The binder covers a mixed surface on the UPF0250 protein SAMN05660831_01950 from Pseudomonadota: strands bearing both hydrophobic and positively charged side chains, one side of a helix, and the loops around them.

Target sequence: MSEEETAFEFPCTFPLKVMGSHDEAFESEVLALVRDHVGEPGEEAIQRRASRNGRYLSLTVTFTATSKAQLDDLYRALNASDRVLMTL

The binder is an antibody Fv, and it starts as: VH: QVQLQESGPGLVKPSETLSLTCTVSGFSIGKYKKHWVRQAPGKGLEWLGVIGPKGPTIYNTPFTSRLTISVDTSKNQFSLKLSSVTAADTAVYYCARFGPPKSSHWGQGTLVTVSS VL: EIVLTQSPDFQSVTPKEKVTITCRASQSIGLFFHWYQQKPDQSPKLLIKHRHILLSGIPSRFSGSGSGTDFTLTINSLEAEDAATYYCQQLDDEWDTFGQGTKLEIK

Predicted structure:
């Protein structure tokens, strides 16, 4: 039996990954949604990667998740955004 | 209860277009990304592509010229079209919803045979 | 693209033995790494999400471990019903990738 058999526990470090148009409006909207649900991420918590053809931006925002409900609400808001191509 | 069910012809002739529909229930198709995955007889799982909540798509590299995934929100359905098929496209085709923060749900799969 | 390579491809095992299946990624993977079980003529079933979290209803004899490029699925005290093919999956980039599969059979 592994010593790491315990269920996913909160609080935990969660790497949210979101893909969208390669523009400032996409990034600003995602960061605003993250702020509204989990608090302001520090700059060191944000990683950006352009897609292979440069058309899209993949944004990774790492934060402390405090509950399943918090994550569910954030994903719901992201999936409702017209600027978010896809959550990963 | 989340359910996905594949439907479509089980036999397709070479060079024609394979067309499948996935009917979903238990979730709003416009709120989650949805996937197609296939499995050739005796082989492993092969991810084909995904369609996002609002319709954008990402296709696995080998299929970018032949694959179209689309969604019909009014029918709570999404579909797959794979053009110019050959015998190598014979497989069980699955529709699925997976990815964080939700658990995965798969259809039962439907065998499509490409044969003359 | 991230390639997942499983080992072994096939293993014949005796009930109650400990079984270890490995999956090696060509690039480092974060949290979004999963294990599936597939029995003949059935769709894949998610066993473990996020490297080590067991889904509800999955027996505690299953466990997952690893990070970065090396991941392990362990079955402690194998049961006959565990005869199946196991796949690793990554969702850490915009392409989803599966390992080639590991088939377990009961001796």
């Amino acid at each position: 039996m592994s010593e790491e058999e315990t269920a996913f526990e909160f609080p935990c470090t969660f790497p949210l990954k979101v893909m969208g148009s390669h523009d400032e409006a996409f990034e600003s909207e995602v960061l605003a949604l993250v702020r509204d649900h989990v608090g302001e991420p520090g700059e060191e918590a944000i990683q950006r990667r352009a897609s292979r053809n440069g058309r899209y931006l993949s944004l990774t925002v790492t934060f402390t998740a405090t509950s399943k409900a918090q994550l569910d609400d954030l994903y719901r808001a992201l999936n409702a955004s017209d600027r978010v191509l896809m959550t990963l | 209860q989340v359910q996905l069910q594949e439907s479509g012809p089980g036999l397709v002739k070479p060079s024609e277009t394979l067309s499948l529909t996935c009917t979903v229930s238990g979730f709003s198709i416009g709120k989650y990304k949805k996937h197609w995955v296939r499995q050739a007889p005796g082989k492993g799982l092969e991810w084909l592509g995904v369609i996002g909540p609002k319709g954008p798509t990402i296709y696995n590299t080998p299929f970018t010229s032949r694959l179209t995934i689309s969604v019909d929100t009014s029918k709570n359905q999404f579909s797959l079209k794979l053009s110019s098929v050959t015998a190598a496209d014979t497989a069980v085709y699955y529709c699925a919803r997976f990815g964080p923060p939700k658990s995965s749900h798969w259809g039962q799969g439907t065998l499509v045979t490409v044969s003359s | 693209e991230i390639v997942l390579t499983q080992s072994p491809d096939f293993q014949s095992v005796t009930p109650k033995e400990k079984v270890t299946i490995t999956c090696r990624a060509s690039q480092s993977i974060g949290l979004f790494f999963h294990w599936y079980q597939q029995k003949p003529d059935q769709s894949p079933k998610l066993l473990i999400k996020h490297r080590h979290i067991l889904l509800s209803g999955i027996p505690s004899r299953f466990s997952g471990s690893g990070s970065g490029t090396d991941f392990t699925l362990t079955i402690n005290s194998l049961e006959a019903e565990d005869a199946a093919t196991y796949y690793c999956q990554q969702l850490d980039d915009e392409w989803d990738t599966f390992g080639q599969g590991t088939k377990l059979e009961i001796k």

Binder residues are marked HC (heavy chain) or LC (light chain), and unmarked residues belong to the target. Numbering is sequential along each chain. All structures and effects of edits are computed predictions, not measurements. Each candidate is built on and compared with the baseline, the best design so far.

## Candidate 1: HC 52 and 54

Is HC Gly52→Leu + HC Lys54→Asp likely to gain or lose affinity?

Result: It is predicted to lose a great deal. In the baseline, HC Gly52 grazes Leu85 and Met86, and HC Lys54 rests on Ala80. With added bulk and a reversed charge in one loop, the antibody cannot be placed reliably, and either edit could be responsible.

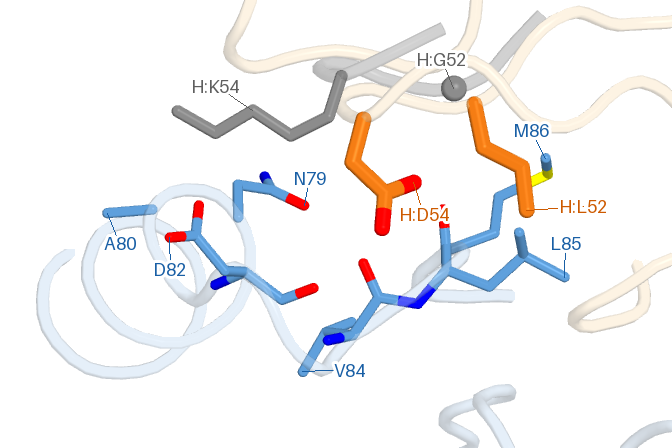
HC Lys54→Asp and HC Gly52→Leu are overlaid on the baseline pose near Ala80, Leu85 and Met86, with old side chains gray, new ones orange and target residues blue. Dashes in these pictures mark polar contacts in a single prediction; the discussion ignores those that don't recur across predictions.

## Candidate 2: HC 52 and 100, LC 53

Does HC Gly52→Leu + HC Pro100→Thr + LC Ile53→Glu reduce affinity?

Result: Yes, predicted affinity falls sharply. HC Pro100 originally lies against Tyr75 and Leu88, while LC Ile53 has no steady partner. No dependable complex emerges, so contacts cannot explain the loss.

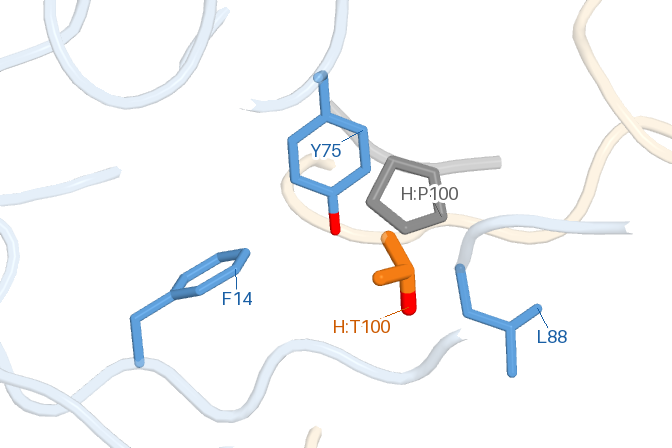
HC Pro100→Thr is shown with Phe14, Tyr75 and Leu88.

## Candidate 3: LC 31, 92 and 96

True or false: LC Leu31→Ile + LC Asp92→Tyr + LC Asp96→Phe costs binding.

Result: True, the predicted cost is large, and the pose becomes uncertain. In the baseline, LC Leu31 touches Pro15, LC Asp96 has no lasting contact, and LC Asp92 forms a salt bridge with Lys17. Tyrosine cannot supply that charge pairing, which may contribute.

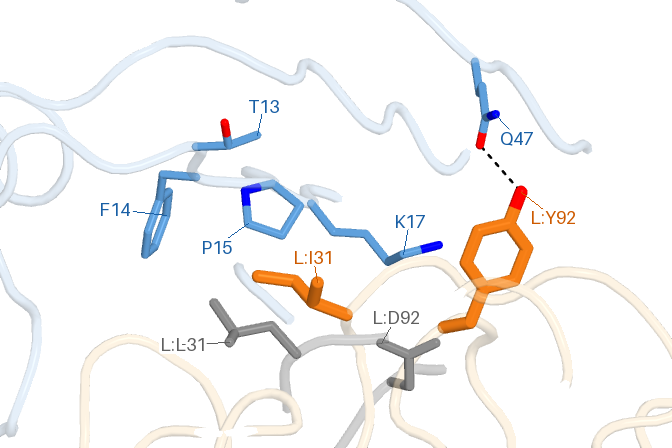
LC Asp92→Tyr and LC Leu31→Ile appear near Pro15 and Lys17.

## Candidate 4: HC 28 and 56

Is binding tighter, looser or the same with HC Ser28→Ile + HC Pro56→His?

Result: About the same, as modelled, so the baseline stays. HC 28 remains unengaged, while HC His56 adds Met86 to proline's contact with Leu85. The pose shifts: HC Lys54 gains a hydrogen bond to the Asn79 backbone and HC Lys33 loses its hold on Met86 and Thr87. Such trades may cancel out.

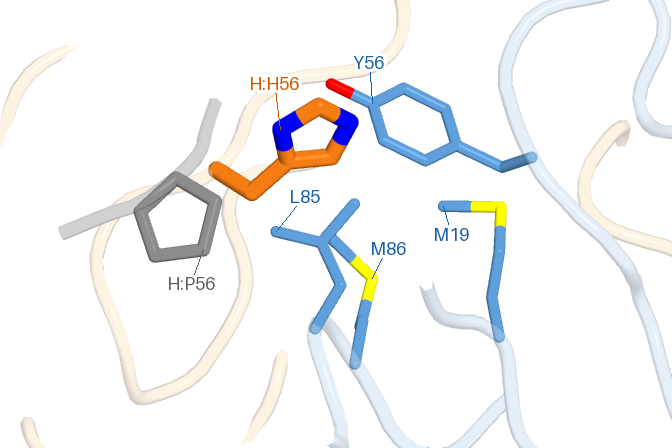
HC Pro56→His is shown with Leu85 and Met86.

## Candidate 5: HC 51 and 58

Which way does HC Ile51→Leu + HC Ile58→Met push binding?

Result: Downward, in the prediction. HC Met58 keeps Met19 but trades Met86 for Tyr56, and HC 51 loses its faint touch on Met86. HC Val50 also leaves Met86, suggesting that this hydrophobic side chain is less well covered.

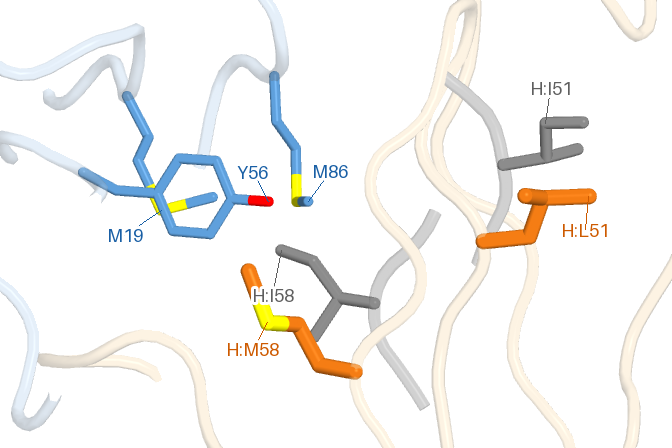
HC Ile58→Met and HC Ile51→Leu appear with Met19, Tyr56 and Met86.

## Candidate 6: HC 33, 52 and 100

Is HC Lys33→Asn + HC Gly52→Leu + HC Pro100→Thr favorable for binding?

Result: Yes, it is predicted to be favorable, and all three edits enter the baseline. HC Asn33 preserves lysine's contact with Met86 and hydrogen bond to the Thr87 backbone. HC Leu52 settles against Met86, and HC Thr100 keeps Leu88 while leaving Tyr75. HC Lys54 gains hydrogen bonds to the Ser81 and Val84 backbones.

Candidate 2 shares two of these edits, so context matters. Perhaps the shorter HC Asn33 makes room for leucine, or perhaps LC Glu53 causes that earlier loss.

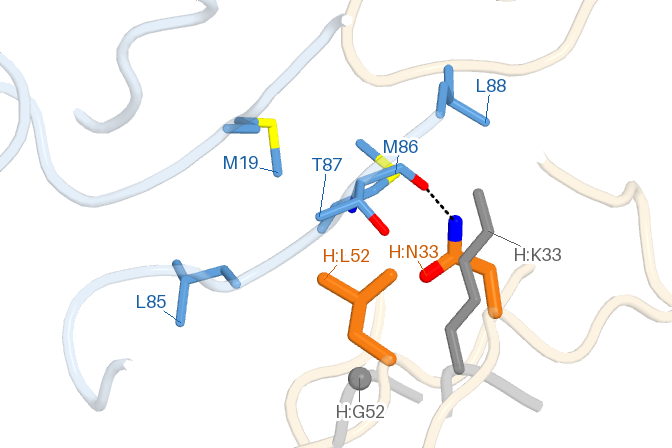
HC Lys33→Asn and HC Gly52→Leu are shown with Leu85, Met86 and Thr87.

## Candidate 7: HC 54 and 101, LC 95

Should we expect HC Lys54→Asp + HC Pro101→Leu + LC Trp95→Leu to gain or lose affinity?

Result: A large loss is expected, with no trustworthy pose. In the baseline, HC Pro101 meets Phe14 and Tyr75, and LC Trp95 lies against Arg52. HC Lys54 sits by Asp82 and bonds to the backbones of Asn79, Ser81 and Val84. An aspartate side chain cannot donate such bonds and may repel Asp82.

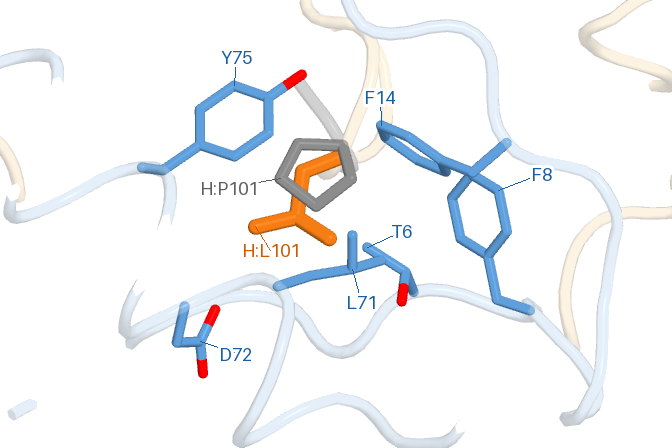
HC Pro101→Leu appears with Phe14, Leu71 and Tyr75.

## Candidate 8: HC 52, LC 31 and 94

Does HC Leu52→Val + LC Leu31→Phe + LC Glu94→Arg lower affinity?

Result: Yes, computed affinity drops steeply. The original residues touch Met86, Pro15 and Ser51, respectively, but their replacements cannot be located with confidence. An arginine near Arg49 and Arg52 is one plausible problem.

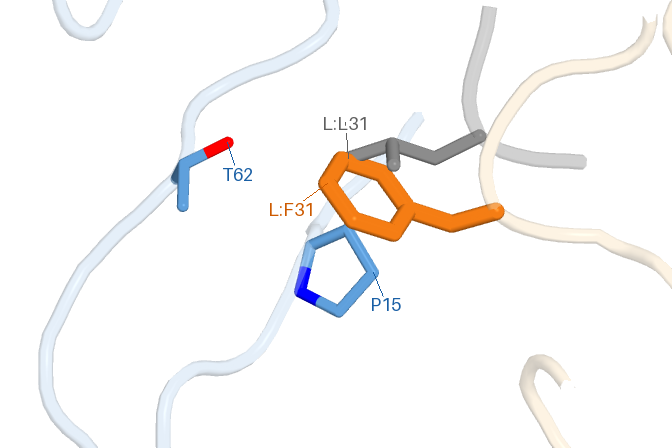
LC Leu31→Phe is shown with Pro15 and Thr62.

## Candidate 9: HC 103, LC 93 and 94

True or false: HC Ser103→Asn + LC Asp93→Trp + LC Glu94→Thr gives up some binding.

Result: True, predicted binding weakens. HC 103 stays marginal, LC Trp93 leans on the Arg49 that aspartate only brushes, and LC 94 moves from Ser51 to Met19. Removing two negative charges beside the target's arginines may outweigh the new packing.

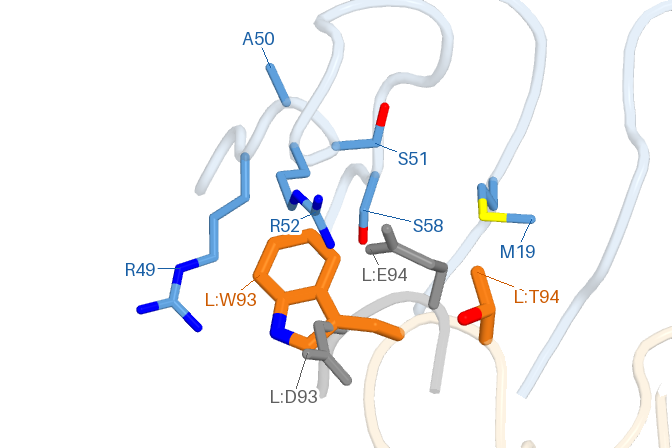
LC Asp93→Trp and LC Glu94→Thr appear with Met19, Arg49, Ser51 and Arg52.

## Candidate 10: HC 33, LC 92 and 95

What is the verdict on HC Asn33→Tyr + LC Asp92→Glu + LC Trp95→Phe: tighter, looser or the same?

Result: Much looser, as modelled. HC Tyr33 adds contact with Thr87, and LC Phe95 still meets Arg52. LC Glu92 keeps the salt bridge to Lys17 but loses the one to Arg49, which also parts from LC Ser28. Releasing Arg49 may matter, though the contacts hardly explain so large a drop.

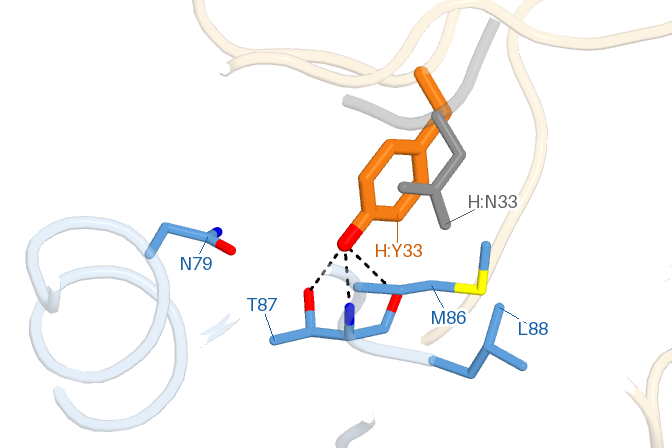
HC Asn33→Tyr is shown with Met86 and Thr87.

## Candidate 11: HC 101, LC 32

In which direction does HC Pro101→Leu + LC Phe32→Tyr move binding?

Result: Predicted binding goes down. HC Leu101 keeps Phe14 and exchanges Tyr75 for Phe8 and Leu71. LC Tyr32 retains the ring's contacts and adds a hydrogen bond to the Pro15 backbone. Losses elsewhere may count for more: HC Asn33 leaves Met86, and HC Lys102 loses its salt bridge with Asp72.

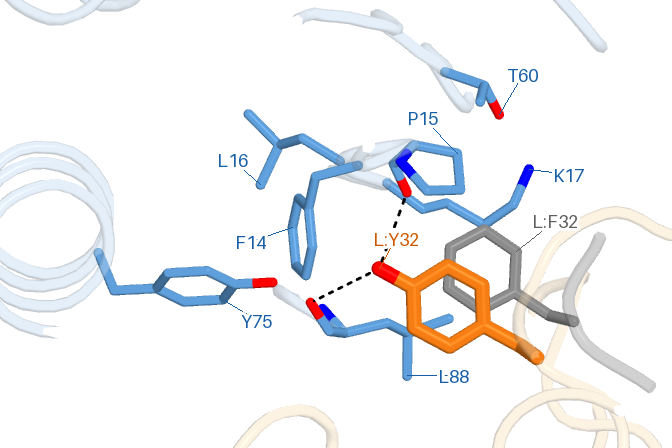
LC Phe32→Tyr appears with Pro15, Lys17 and Leu88.

## Candidate 12: HC 54, LC 95

Would HC Lys54→Asp + LC Trp95→Leu be a favorable change?

Result: No, it is predicted to be strongly unfavorable. As in candidate 7, no convincing pose forms, so that collapse does not require the HC 101 edit. Losing lysine's hydrogen bonds, tryptophan's contact with Arg52, or both is the likely cause.

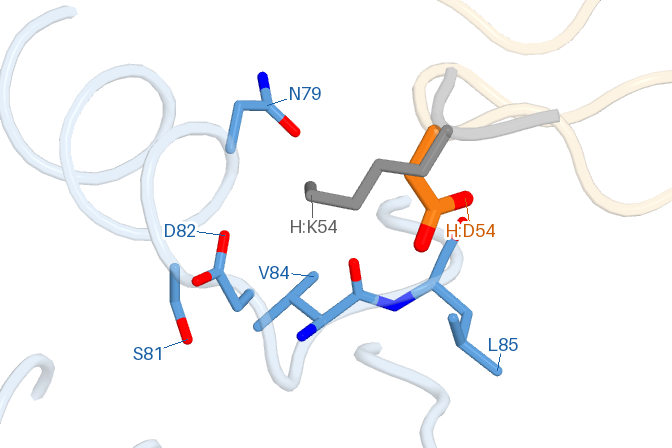
HC Lys54→Asp is overlaid on the baseline pose near Asn79, Ser81, Asp82 and Val84.

## Candidate 13: HC 33, 97 and 98

Is affinity likely to rise or fall with HC Asn33→Thr + HC Arg97→Pro + HC Phe98→Ser?

Result: It is predicted to fall. HC Thr33 keeps Met86 but drops the bond to Thr87, and HC Pro97 gives up a salt bridge with Glu4. Both losses may contribute. HC 98 has no stable target contact either way.

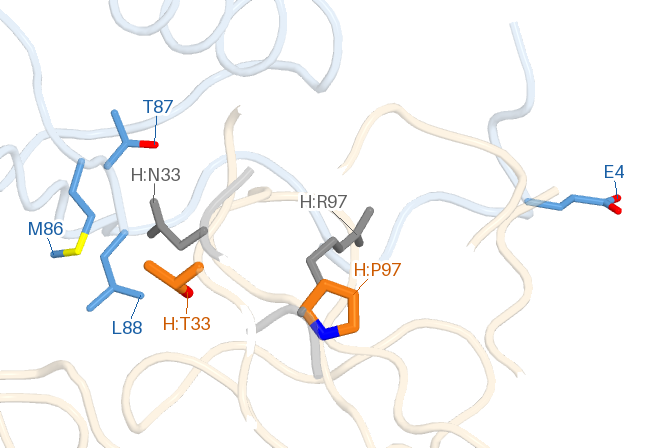
HC Asn33→Thr and HC Arg97→Pro are shown with Glu4, Met86 and Thr87.

## Candidate 14: HC 53 and 58

Does HC Pro53→Ala + HC Ile58→Asp weaken affinity?

Result: Yes, greatly, in the prediction. HC 53 skims Leu85 before and after, and HC 58 loses only a light touch on Met19, so direct contacts explain little. A charge beside a hydrophobic patch, or a more flexible loop, could be costly.

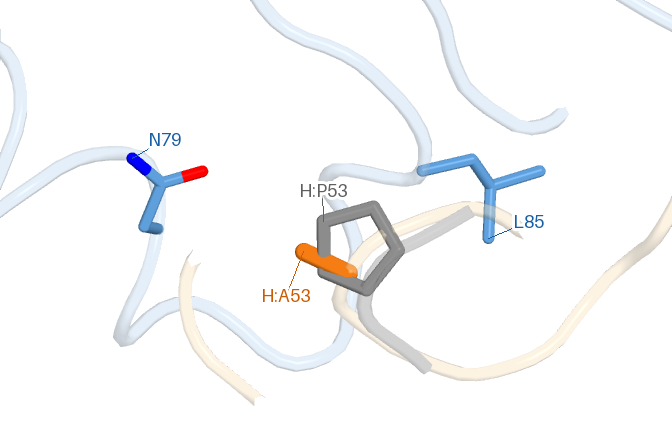
HC Pro53→Ala appears with Asn79 and Leu85.

## Candidate 15: HC 101, LC 31

True or false: HC Pro101→Leu + LC Leu31→Ile sacrifices binding.

Result: False; predicted binding improves, and both edits join the baseline. HC Leu101 keeps Phe14, swaps Tyr75 for Leu71 and hydrogen-bonds to Thr6 through its own backbone. LC Ile31 stays on Pro15. Nearby, HC Thr100 gains Phe14 and a bond to the Leu88 backbone, while Lys17 trades its salt bridge with LC Asp92 for a bond to the LC Leu91 backbone.

A better hydrophobic fit may explain the gain, but each edit also appears in losing combinations, and neither is tested alone.

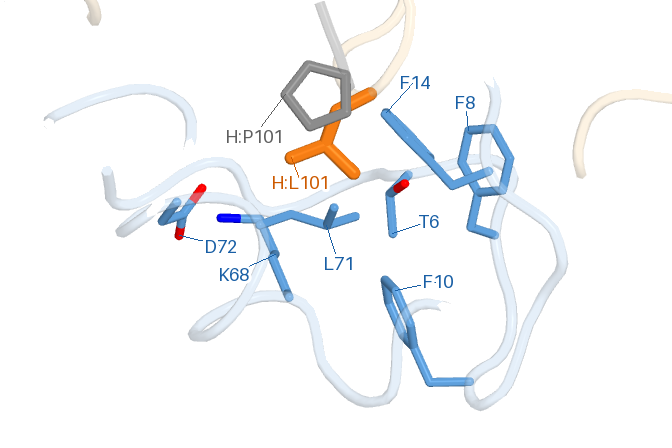
HC Pro101→Leu is shown with Thr6, Phe14 and Leu71.

## Candidate 16: LC 32 and 95

Does LC Phe32→Tyr + LC Trp95→Leu leave binding tighter, looser or unchanged?

Result: Looser, as computed. LC Tyr32 adds hydrogen bonds to the Pro15 and Lys17 backbones but leaves Thr60. LC Leu95 scarcely reaches Arg52, and LC Glu94 lets go of Met19 and Arg52. A broad aromatic ring probably suits that arginine better than leucine does.

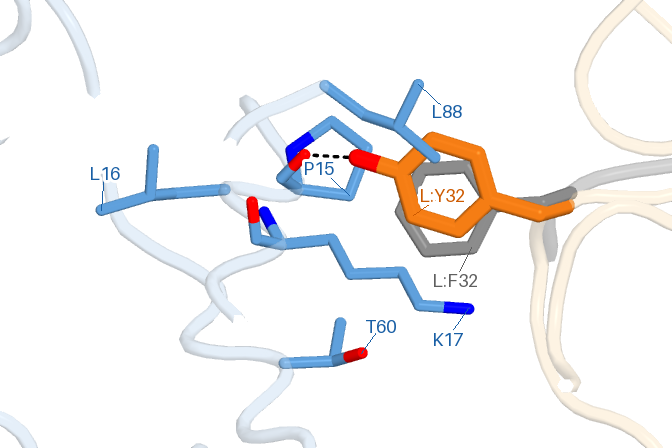
LC Phe32→Tyr appears with Pro15, Lys17 and Thr60.

## Candidate 17: HC 58 and 99, LC 92

Where does HC Ile58→Arg + HC Gly99→Tyr + LC Asp92→Tyr send binding?

Result: Far downward, by prediction. HC Arg58 and HC Tyr99 replace faint contacts with packing against Tyr56 and Tyr75, respectively. LC Tyr92 touches Arg49 but forfeits the salt bridge, and the LC Leu91 and LC Asp93 backbones release Lys17. That weakened polar network may drive the loss.

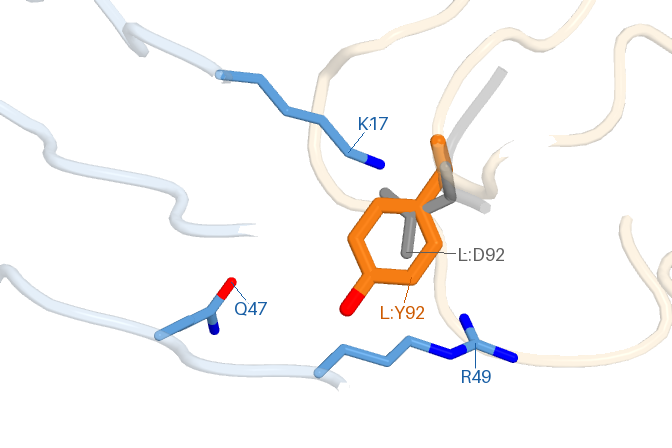
LC Asp92→Tyr is shown with Lys17, Gln47 and Arg49.

## The final design

Candidate 15 is the best overall, carrying HC Lys33→Asn + HC Gly52→Leu + HC Pro100→Thr + HC Pro101→Leu + LC Leu31→Ile. Its predicted binding is far better than the starting design's, with moderate confidence in the modelled interface.

Final sequence: VH: QVQLQESGPGLVKPSETLSLTCTVSGFSIGKYNKHWVRQAPGKGLEWLGVILPKGPTIYNTPFTSRLTISVDTSKNQFSLKLSSVTAADTAVYYCARFGTLKSSHWGQGTLVTVSS VL: EIVLTQSPDFQSVTPKEKVTITCRASQSIGIFFHWYQQKPDQSPKLLIKHRHILLSGIPSRFSGSGSGTDFTLTINSLEAEDAATYYCQQLDDEWDTFGQGTKLEIK

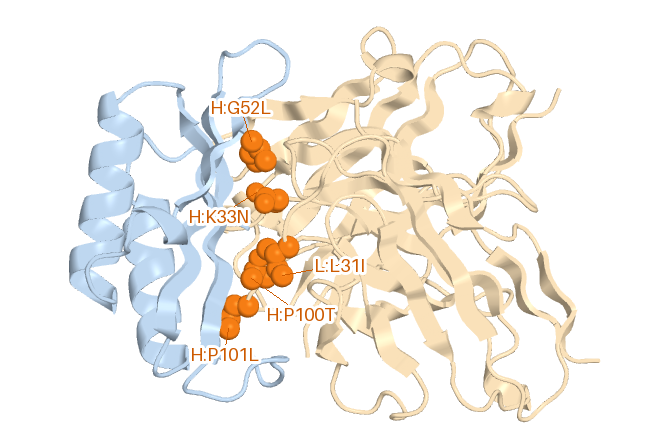
The final complex shows the target in pale blue and the binder in pale orange, with side chains that differ from the start as orange spheres.

## What this target wants

Because edits always come in groups, preferences at single positions are inferences. On the hydrophobic surface, the predictions favor aliphatic side chains: HC Leu52 against Leu85 and Met86, HC Leu101 against Phe14 and Leu71, and LC Ile31 against Pro15. Compact polar residues, HC Asn33 and HC Thr100, combine packing with hydrogen bonds to the Thr87 and Leu88 backbones.

Around these, the predictions favor a positive hydrogen-bond donor at HC 54 for the Asn79, Ser81 and Val84 backbones, phenylalanine at LC 32 over Pro15 and Lys17, and tryptophan at LC 95 against Arg52. The backbone of LC 91 to 93 holds Lys17, and an acidic LC 92 to 94 suits the nearby arginines, with LC Asp92 pairing with Arg49.

The changes to avoid are those seen only in predicted losses, notably aspartate at HC 54, tyrosine at LC 32, replacing HC Ile58 or LC Trp95, and disturbing the acidic LC stretch, even when the edit brings new contacts.